The starting design is a 122-residue nanobody (VHH), modelled against a CPCC family cysteine-rich protein from Enterobacterales.

Target sequence: MVIFFYIILKVILWVSNPKMVHQERCLNQLTRWTTGMINNLYPCPCCGKLVFESLGEHDICRNCNWEDDPFQYKNPDRKGGANRMSLNEAREAYQQDKAVI

Starting nanobody: QVQLVESGGGLVQPGGSLRLSCAASGFTSGSDESGWYRQAPGKQRELVARFYSGSFSFYADSVKGRFTISGDNAKNTVYLQMNSLKPEDTAVYYCNADQVYDDDGFEINYYWGQGTQVTVSS

Here is the predicted structure of the unmutated complex.
């Protein structure tokens, strides 16, 4: 029902007001997911590898072990989230071939 | 409408250099993260370099010391300087950038360009 509502609303707003940023943004995301299957993965915020099917879901990167904590993404210098390191500390540790914790 | 356009690709001999540009348009605010990826025929798209505005950049092991990523936030443009090019660097190069829409959480979208071909031919 939510997807059906968005599709109907997006069509109406697209015809009536193409400058509606939020509705256009939802359509753009759906288009990218459906037209670029190999490119629908998102970069890990720590290592940049294309590993996540969605962001901010606390999924753990299989390449570098970073847990995708939305608090630490928004606050890249903050320790004490799902990861002991801050995001910027983890980025630096990864670059130096050190463990990400 | 958000759009990323790569340019600067071409044919070059081994040991040569190229500079790629990625011009961004349609962004409502500046990008915080951007990068370059590449895809050779029959292979998965792979990381080349990432740039975090104001902080640092890092590179795939295969390009360290040869490639340099940089950005110009005033021009909404990201660059990749590629030196000492090798035949194994032959690929379509794609730029990637994020758009953050608000402060609530993950209203973040990543955008891709259509790519620019780099061919290193011996």
């Amino acid at each position: 029902m939510v997807i059906f509502f968005y599709i109907i609303l997006k069509v109406i707003l697209w015809v009536s007001n193409p400058k509606m940023v939020h509705q256009e943004r939802c359509l753009n995301q759906l288009t990218r997911w459906t037209t670029g299957m190999i490119n629908n993965l998102y970069p890990c915020p720590c290592c940049g590898k294309l590993v996540f099917e969605s962001l901010g879901e606390h999924d753990i990167c299989r390449n570098c072990n970073w847990e995708d904590d939305p608090f630490q993404y928004k606050n890249p210098d903050r320790k004490g989230g799902a990861n002991r390191m801050s995001l910027n500390e983890a980025r630096e540790a990864y670059q130096q071939d050190k463990a990400v914790i | 409408q958000v759009q990323l356009v790569e340019s600067g690709g071409g044919l070059v001999q081994p040991g040569g250099s190229l500079r790629l540009s990625c011009a961004a348009s349609g962004f409502t605010s500046g990008s915080d993260e951007s990068g370059w990826y590449r895809q050779a025929p029959g292979k998965q798209r792979e990381l080349v370099a990432r740039f975090y505005s104001g902080s640092f950049s890092f590179y795939a092991d295969s390009v360290k010391g040869r490639f340099t990523i940089s950005g110009d936030n005033a021009k909404n443009t990201v660059y990749l300087q590629m030196n000492s090019l090798k035949p194994e660097d032959t690929a379509v190069y794609y730029c990637n950038a994020d758009q953050v829409y608000d402060d609530d959480g993950f209203e973040i979208n990543y955008y891709w360009g259509q790519g620019t071909q780099v061919t290193v031919s011996s």

Numbering runs sequentially along each chain rather than by an antibody scheme. Every structure here, and every gain, loss or neutral effect, is a computed estimate rather than a measurement.

The nanobody binds in the model with its framework as well as its loops. Framework Tyr37, Arg45, Leu47 and Trp112 cover the target's loop around Gly48 and Leu50. In CDR2, Tyr52, Phe56 and Phe58 lie along the target helix carrying Arg91, Tyr94 and Gln95, while CDR1 Glu33 forms a salt bridge with that arginine. In CDR3, Phe106, Ile108 and Tyr110 gather around target Tyr73, with Tyr110 also reaching target Tyr42, Pro43 and Leu55.

Each variant is compared with the parent sequence, meaning the best design so far. Swaps are carried forward only where stated.

The variant p.Tyr52Thr/p.Tyr110His is expected to leave affinity about unchanged. In CDR2, the short threonine loses a hydrogen bond to the target's Pro45 backbone and only grazes target Arg91. In CDR3, histidine stays against target Tyr42 and Pro43 but lets go of Leu55 and Tyr73. Binder Tyr37 newly meets target Pro43, though the contacts, mostly losses, do not explain the level result.

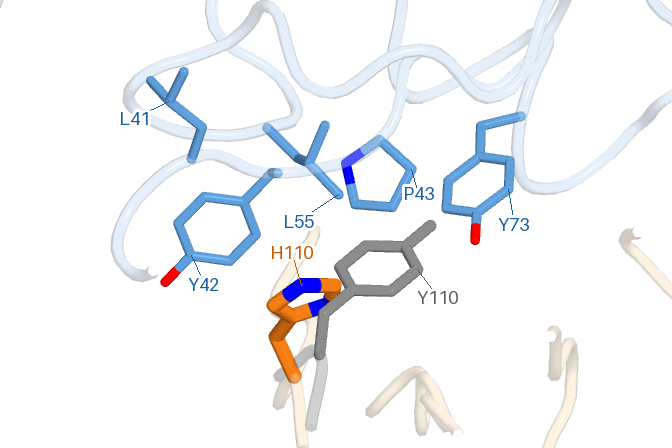
The p.Tyr110His swap beside target Tyr42, Pro43, Leu55 and Tyr73, with the old side chain gray, the new one orange and target residues blue. These views use one predicted model apiece and draw its polar contacts as dashes; the text goes by what most predictions agree on, which may be fewer bonds.

With p.Phe56His/p.Gly105Arg, predicted binding stays level. CDR2 position 56 trades packing against target Arg91 for a hydrogen bond to Glu92, plausibly an even exchange. CDR3 Arg105 hydrogen-bonds to target Lys74 through the backbone, so the contact makes no evident use of its charge.

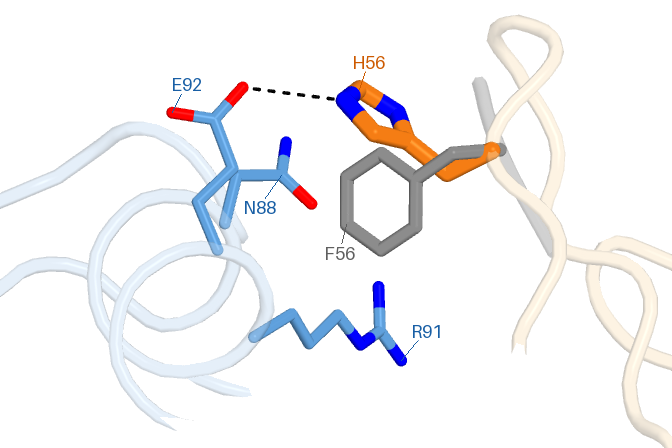
The p.Phe56His swap with target Asn88, Arg91 and Glu92.

The pair p.Ser55Thr/p.Asn109Asp makes neither a better nor a poorer predicted binder. CDR2 position 55 has no lasting contact with either side chain. CDR3 Asp109 gains a salt bridge with target Arg32, but an exposed ion pair may do little more than repay the cost of displacing water.

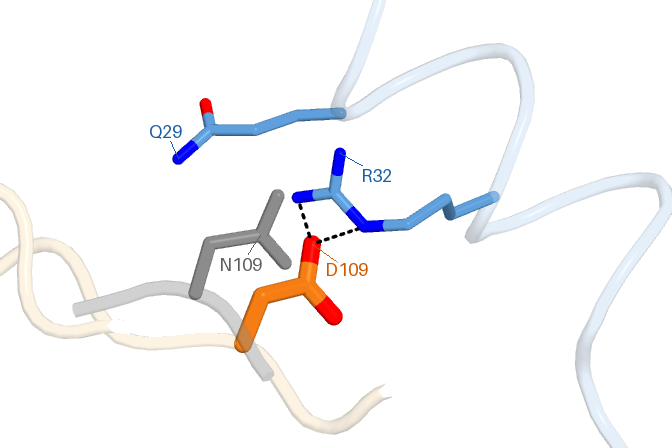
The p.Asn109Asp swap with target Gln29 and Arg32.

For p.Glu33Thr/p.Tyr101Trp, no real change in affinity is expected. Threonine in CDR1 gives up the salt bridge to target Arg91 and the packing on Tyr73, while CDR3 Trp101 merely brushes target Lys74. Binder Phe58 now leans on target Arg91, which may offset the loss.

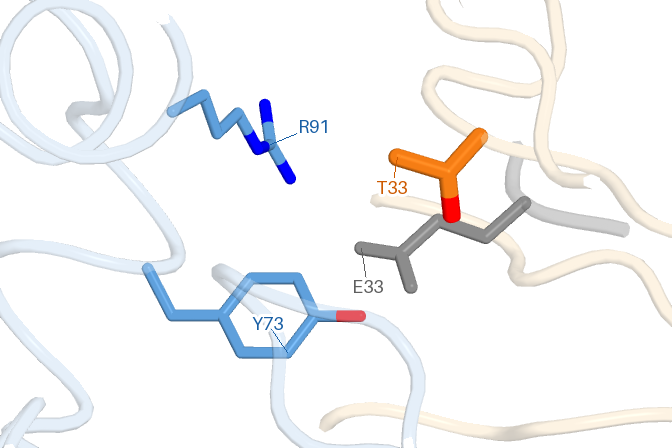
The p.Glu33Thr swap with target Tyr73 and Arg91.

The variant p.Phe58Tyr/p.Gly105Leu is predicted to bind about as well as the parent sequence. The added CDR2 hydroxyl hydrogen-bonds to target Tyr94, and CDR3 Leu105 makes a backbone hydrogen bond with target Lys74. The nanobody shifts, bringing its Asp103 into a salt bridge with target Arg25 but separating its Phe56 from target Arg91 and its Tyr110 from target Tyr42. Polar gains and packing losses may cancel.

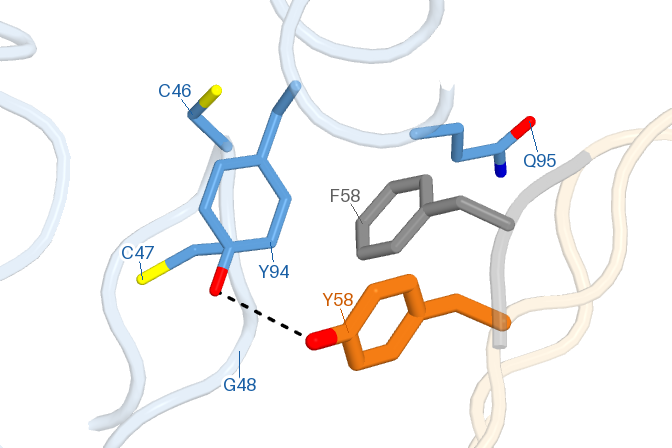
The p.Phe58Tyr swap with target Cys47, Tyr94 and Gln95.

Combining p.Phe56Met/p.Tyr111Asp has a neutral predicted effect. The flexible methionine lies along both Arg91 and Glu92 of the target, and CDR3 Asp111 hardly reaches target Arg32. As the nanobody moves, its Phe58 gains target Arg91, while its Asp98 and Asp103 lose hydrogen bonds to target Tyr73 and Lys74. Position 56 seems not to require an aromatic ring.

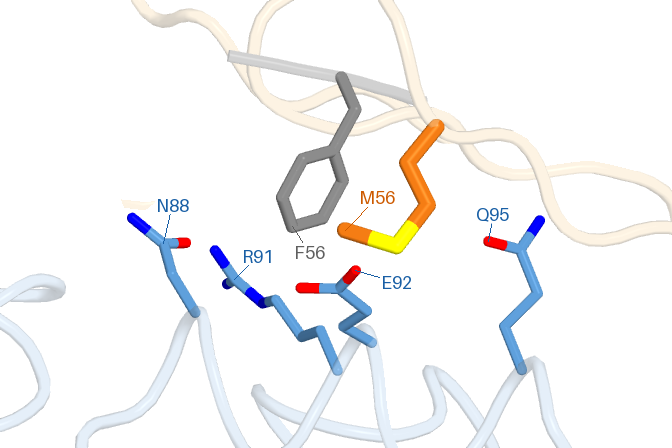
The p.Phe56Met swap with target Asn88, Arg91, Glu92 and Gln95.

In CDR3, p.Gly105Asn/p.Phe106His is expected to preserve affinity. Phe106 covers target Gly56, Pro70 and Tyr73, whereas the more polar histidine only skims target Lys74, as does Asn105. Binder Glu33 and Phe56 also lose packing. The contacts do not show why so much can go at no apparent cost.

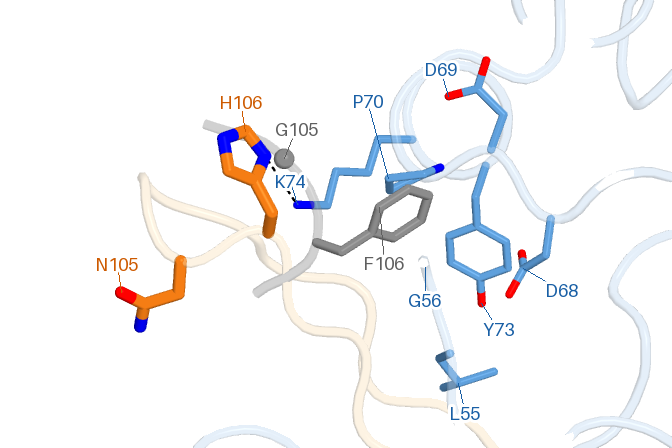
The p.Phe106His and p.Gly105Asn swaps with target Gly56, Pro70, Tyr73 and Lys74.

Predicted affinity holds steady with p.Gly105Lys/p.Glu107Leu. Neither new CDR3 side chain settles on the target, and the old residues had little or no contact. The swaps make the loop more positive, but probably too far from the interface to matter.

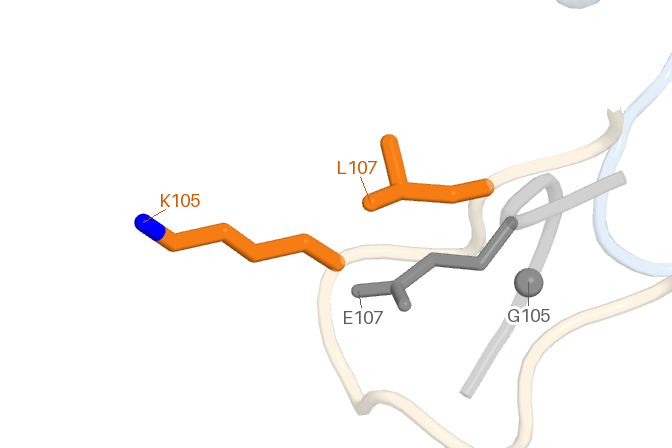
The p.Gly105Lys and p.Glu107Leu swaps, with the old binder overlaid on the new pose and no target residue near enough to draw.

The variant p.Tyr52Phe/p.Phe58Ile is a better predicted binder and becomes the parent sequence. Phe52 keeps a ring against target Arg91, although without the hydroxyl the hydrogen bond to the target's Pro45 backbone disappears. Branched Ile58 retains target Tyr94 and Gln95 and also reaches Cys47. Elsewhere, binder Asp103 and Tyr110 lose hydrogen bonds to target Lys74 and Tyr73. A better nonpolar fit between CDR2 and the target's cysteine-rich loop could outweigh those bonds, but neither swap can be credited alone.

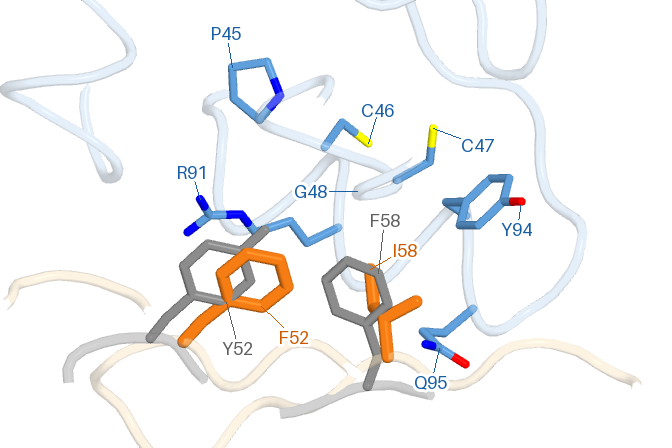
The p.Phe58Ile and p.Tyr52Phe swaps with target Pro45, Cys47, Arg91, Tyr94 and Gln95.

On this new parent sequence, p.Tyr59Gly is expected to have little effect on affinity. The CDR2 tyrosine only brushes target Gln95, and glycine makes no lasting contact. Unlike its neighbor Ile58, this residue appears to sit outside the working interface.

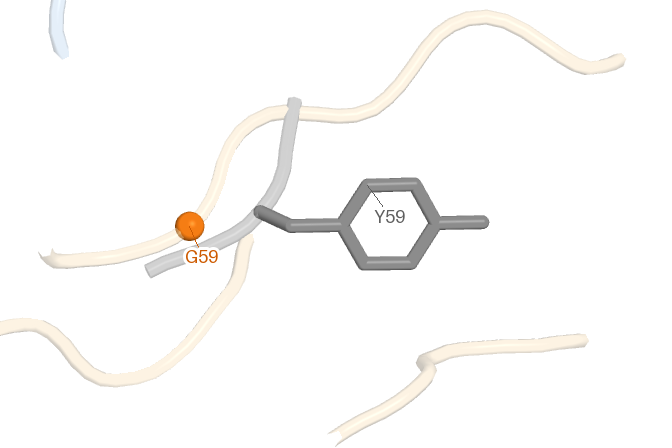
The p.Tyr59Gly swap, with no target residue near enough to draw.

The CDR3 pair p.Asp104Gly/p.Asn109Asp matches the parent sequence in predicted binding. Glycine removes a faint contact with target His22, and Asp109 again forms a salt bridge with target Arg32. Binder Glu107 and Tyr111 add hydrogen bonds to target Gln29 and Asn28. As before, extra polar contacts in this region seem to buy little.

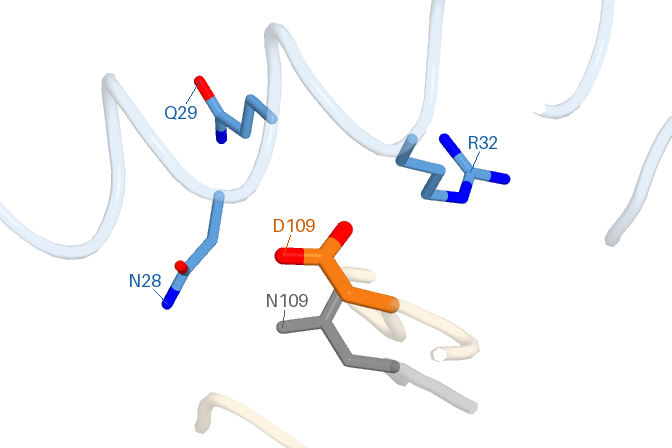
The p.Asn109Asp swap with target Asn28, Gln29 and Arg32.

No appreciable change in affinity is predicted for p.Asp102Gly. In the current parent sequence, this CDR3 aspartate forms a salt bridge with target Lys74, which glycine cannot make. The nanobody shifts, and its Tyr101 and Glu107 leave target Arg25 while its Ile58 leaves target Cys47. These contacts may be too loosely held to contribute much.

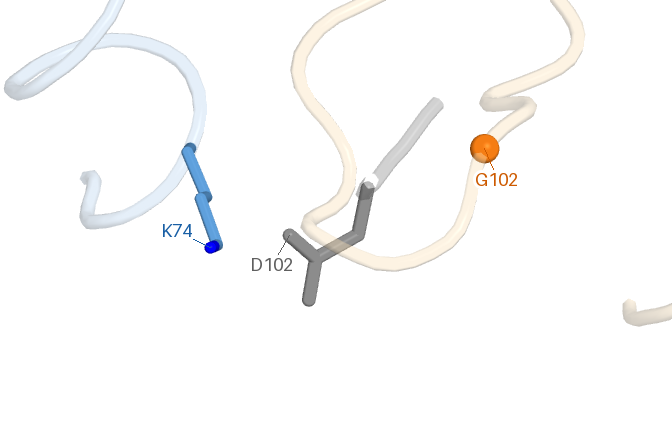
The p.Asp102Gly swap with target Lys74.

The swap p.Val100Trp yields a comparable predicted binder. Valine in CDR3 rests on target Lys74, and the larger indole extends to Tyr73 as well. Binder Phe56 meanwhile loses target Arg91, so a gain on one helix may be paid for on the other.

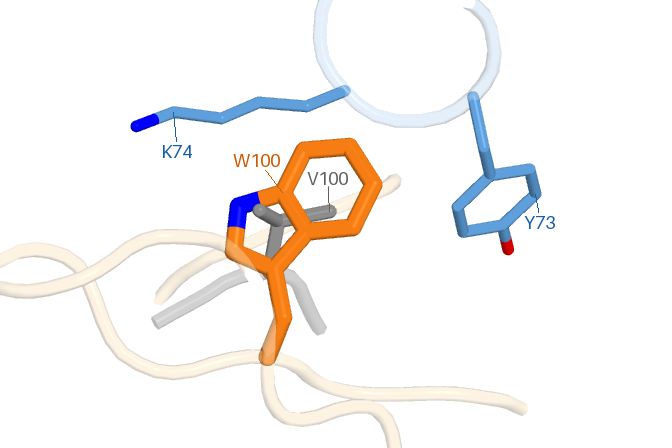
The p.Val100Trp swap with target Tyr73 and Lys74.

The swap p.Tyr110Phe is expected to enhance affinity and is carried forward. Both CDR3 rings pack against target Tyr42, Pro43 and Leu55, and the only contact lost is between binder Ile58 and target Cys47. The tyrosine's hydrogen bond to target Tyr73 is already absent in the parent sequence. A likely explanation is that phenylalanine keeps the packing without holding an unpaired hydroxyl against a largely nonpolar patch.

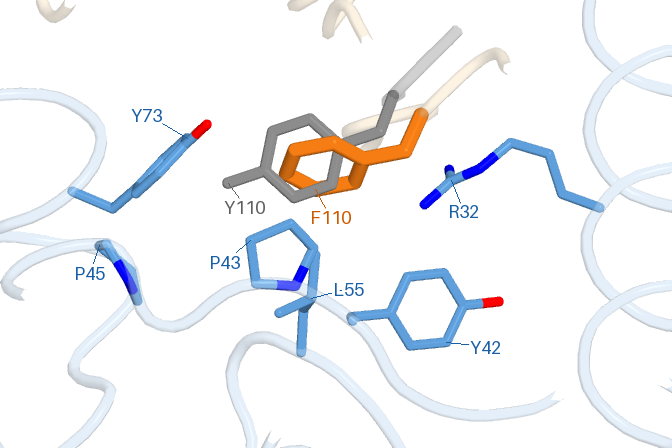
The p.Tyr110Phe swap with target Tyr42, Pro43, Leu55 and Tyr73.

The swap p.Phe52Glu is expected to reduce affinity, and Phe52 stays. In this parent sequence the CDR2 ring lies against both Pro45 and Arg91 of the target. Glutamate forms a salt bridge with the arginine, and binder Ser53 adds a hydrogen bond to it, but the proline contact goes, as does binder Leu47's packing on target Lys49. The ion pair apparently cannot compensate for placing a charge beside the nonpolar proline and cysteines.

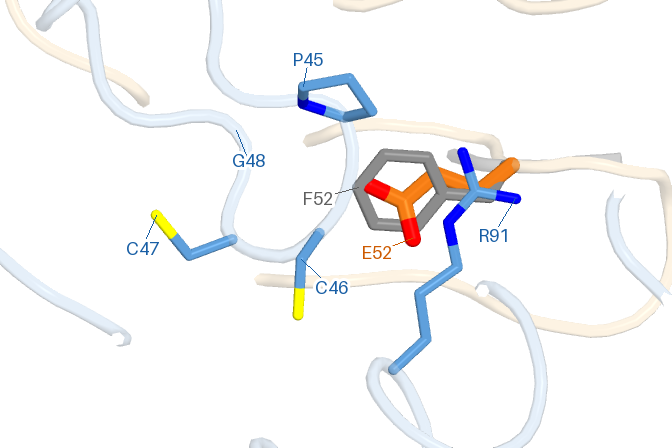
The p.Phe52Glu swap with target Pro45, Cys46, Cys47 and Arg91.

The variant p.Phe52Thr/p.Ile108Gly is a poorer predicted binder and is set aside. Thr52 keeps target Arg91 but loses Pro45. CDR3 Ile108 packs against target Leu55 and Tyr73 and makes a backbone hydrogen bond with Arg32, whereas glycine retains only a trace of the Leu55 contact. The nanobody shifts, moving its Ile58 off target Tyr94 and Gln95 and onto Cys47. Lost nonpolar bulk is the probable cause, but the blame cannot be divided, especially as Thr52 appeared earlier in a neutral pair.

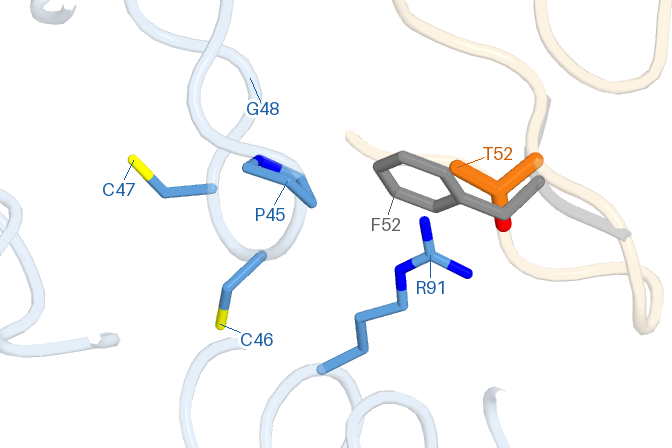
The p.Phe52Thr swap with target Pro45, Cys46, Cys47 and Arg91.

With p.Ser57Thr/p.Gly105Asp, the nanobody is a better predicted binder, and both swaps enter the parent sequence. CDR2 Thr57 keeps serine's backbone hydrogen bond with target Gln95, and CDR3 Asp105, like glycine, only grazes target Lys74. Binder Phe52 gains target Cys46, while binder Asp98 loses its hydrogen bond to target Tyr73. The branched threonine might steady CDR2, or the aspartate might feel the nearby lysine's charge, but the contacts do not settle which.

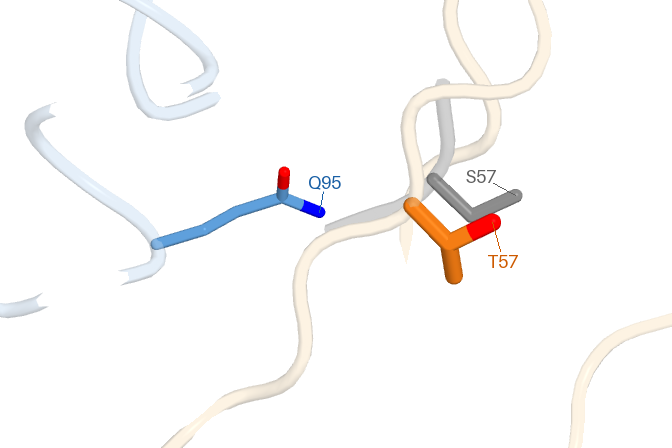
The p.Ser57Thr swap with target Gln95.

The swap p.Tyr101Asp is expected neither to enhance nor to reduce affinity. The CDR3 tyrosine has only a glancing contact with target Lys74, and aspartate has none that lasts, though the nanobody shifts. Together with the earlier tryptophan, this suggests a position indifferent to size and charge.

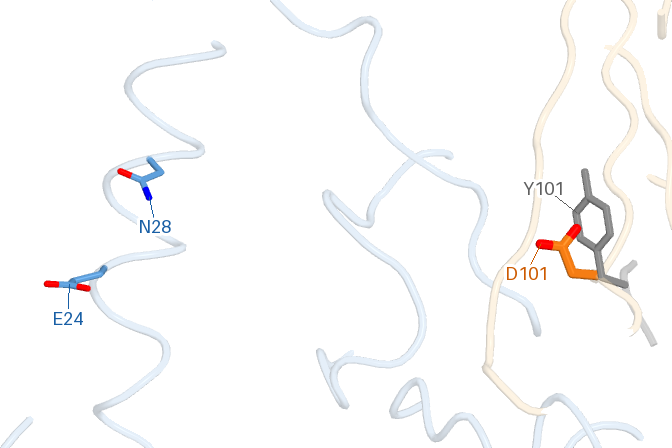
The p.Tyr101Asp swap with target Glu24 and Asn28.

The swap p.Phe110Val gives a poorer predicted binder, so Phe110 is kept. Valine still meets target Tyr42 but falls short of Pro43 and Leu55, and binder Tyr37's new contact with target Pro43 does not make up the difference. A nonpolar side chain alone seems insufficient here. The reach of a ring probably matters too, since even histidine, in a neutral pair, still covered the proline.

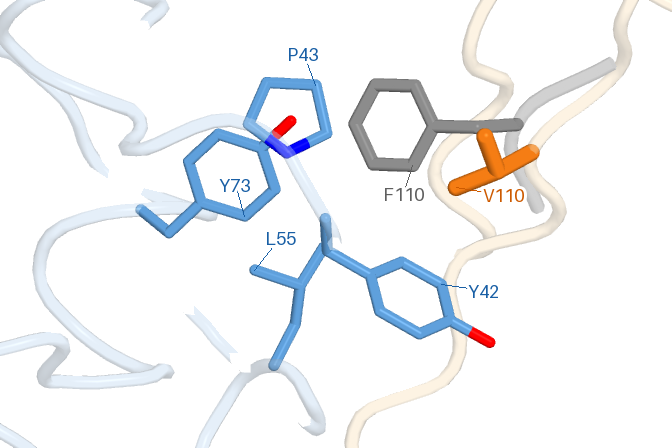
The p.Phe110Val swap with target Tyr42, Pro43, Leu55 and Tyr73.

The best design overall carries p.Tyr52Phe/p.Ser57Thr/p.Phe58Ile/p.Gly105Asp/p.Tyr110Phe. It is a far better predicted binder than the starting nanobody, although its modelled interface is only moderately confident.

Final nanobody: QVQLVESGGGLVQPGGSLRLSCAASGFTSGSDESGWYRQAPGKQRELVARFFSGSFTIYADSVKGRFTISGDNAKNTVYLQMNSLKPEDTAVYYCNADQVYDDDDFEINFYWGQGTQVTVSS

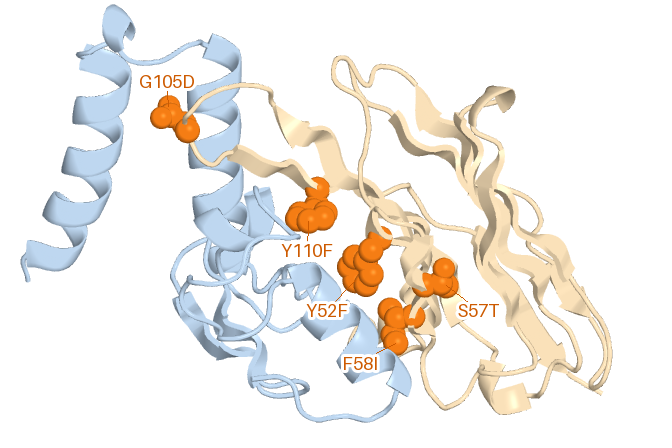
The whole final complex, with the target pale blue, the binder pale orange and side chains that differ from the start shown as orange spheres.

Against this target, the predictions favor well-fitted nonpolar side chains over added polar contacts. The clearest preferences are for phenylalanine at binder position 110, spanning target Tyr42, Pro43 and Leu55, and at position 52, between target Pro45, Cys46 and Arg91. Binder Ile58 on target Tyr94 and Gln95, and Ile108 on target Leu55 and Tyr73, support this arrangement, though neither is tested alone. Binder Thr57 and Asp105 are favored as a pair. Framework Tyr37, Arg45, Leu47 and Trp112 remain on the target's loop from Gly48 to Leu50, but are never varied.

Binder positions 33, 56 and 106 touch the target yet tolerate the swaps tried, and positions 55, 59, 101 and 107 look permissive. Salt bridges to target Arg32 bring no predicted benefit. The changes to avoid are a negative charge at binder position 52, a short side chain such as valine at 110, and shrinking 52 and 108 together.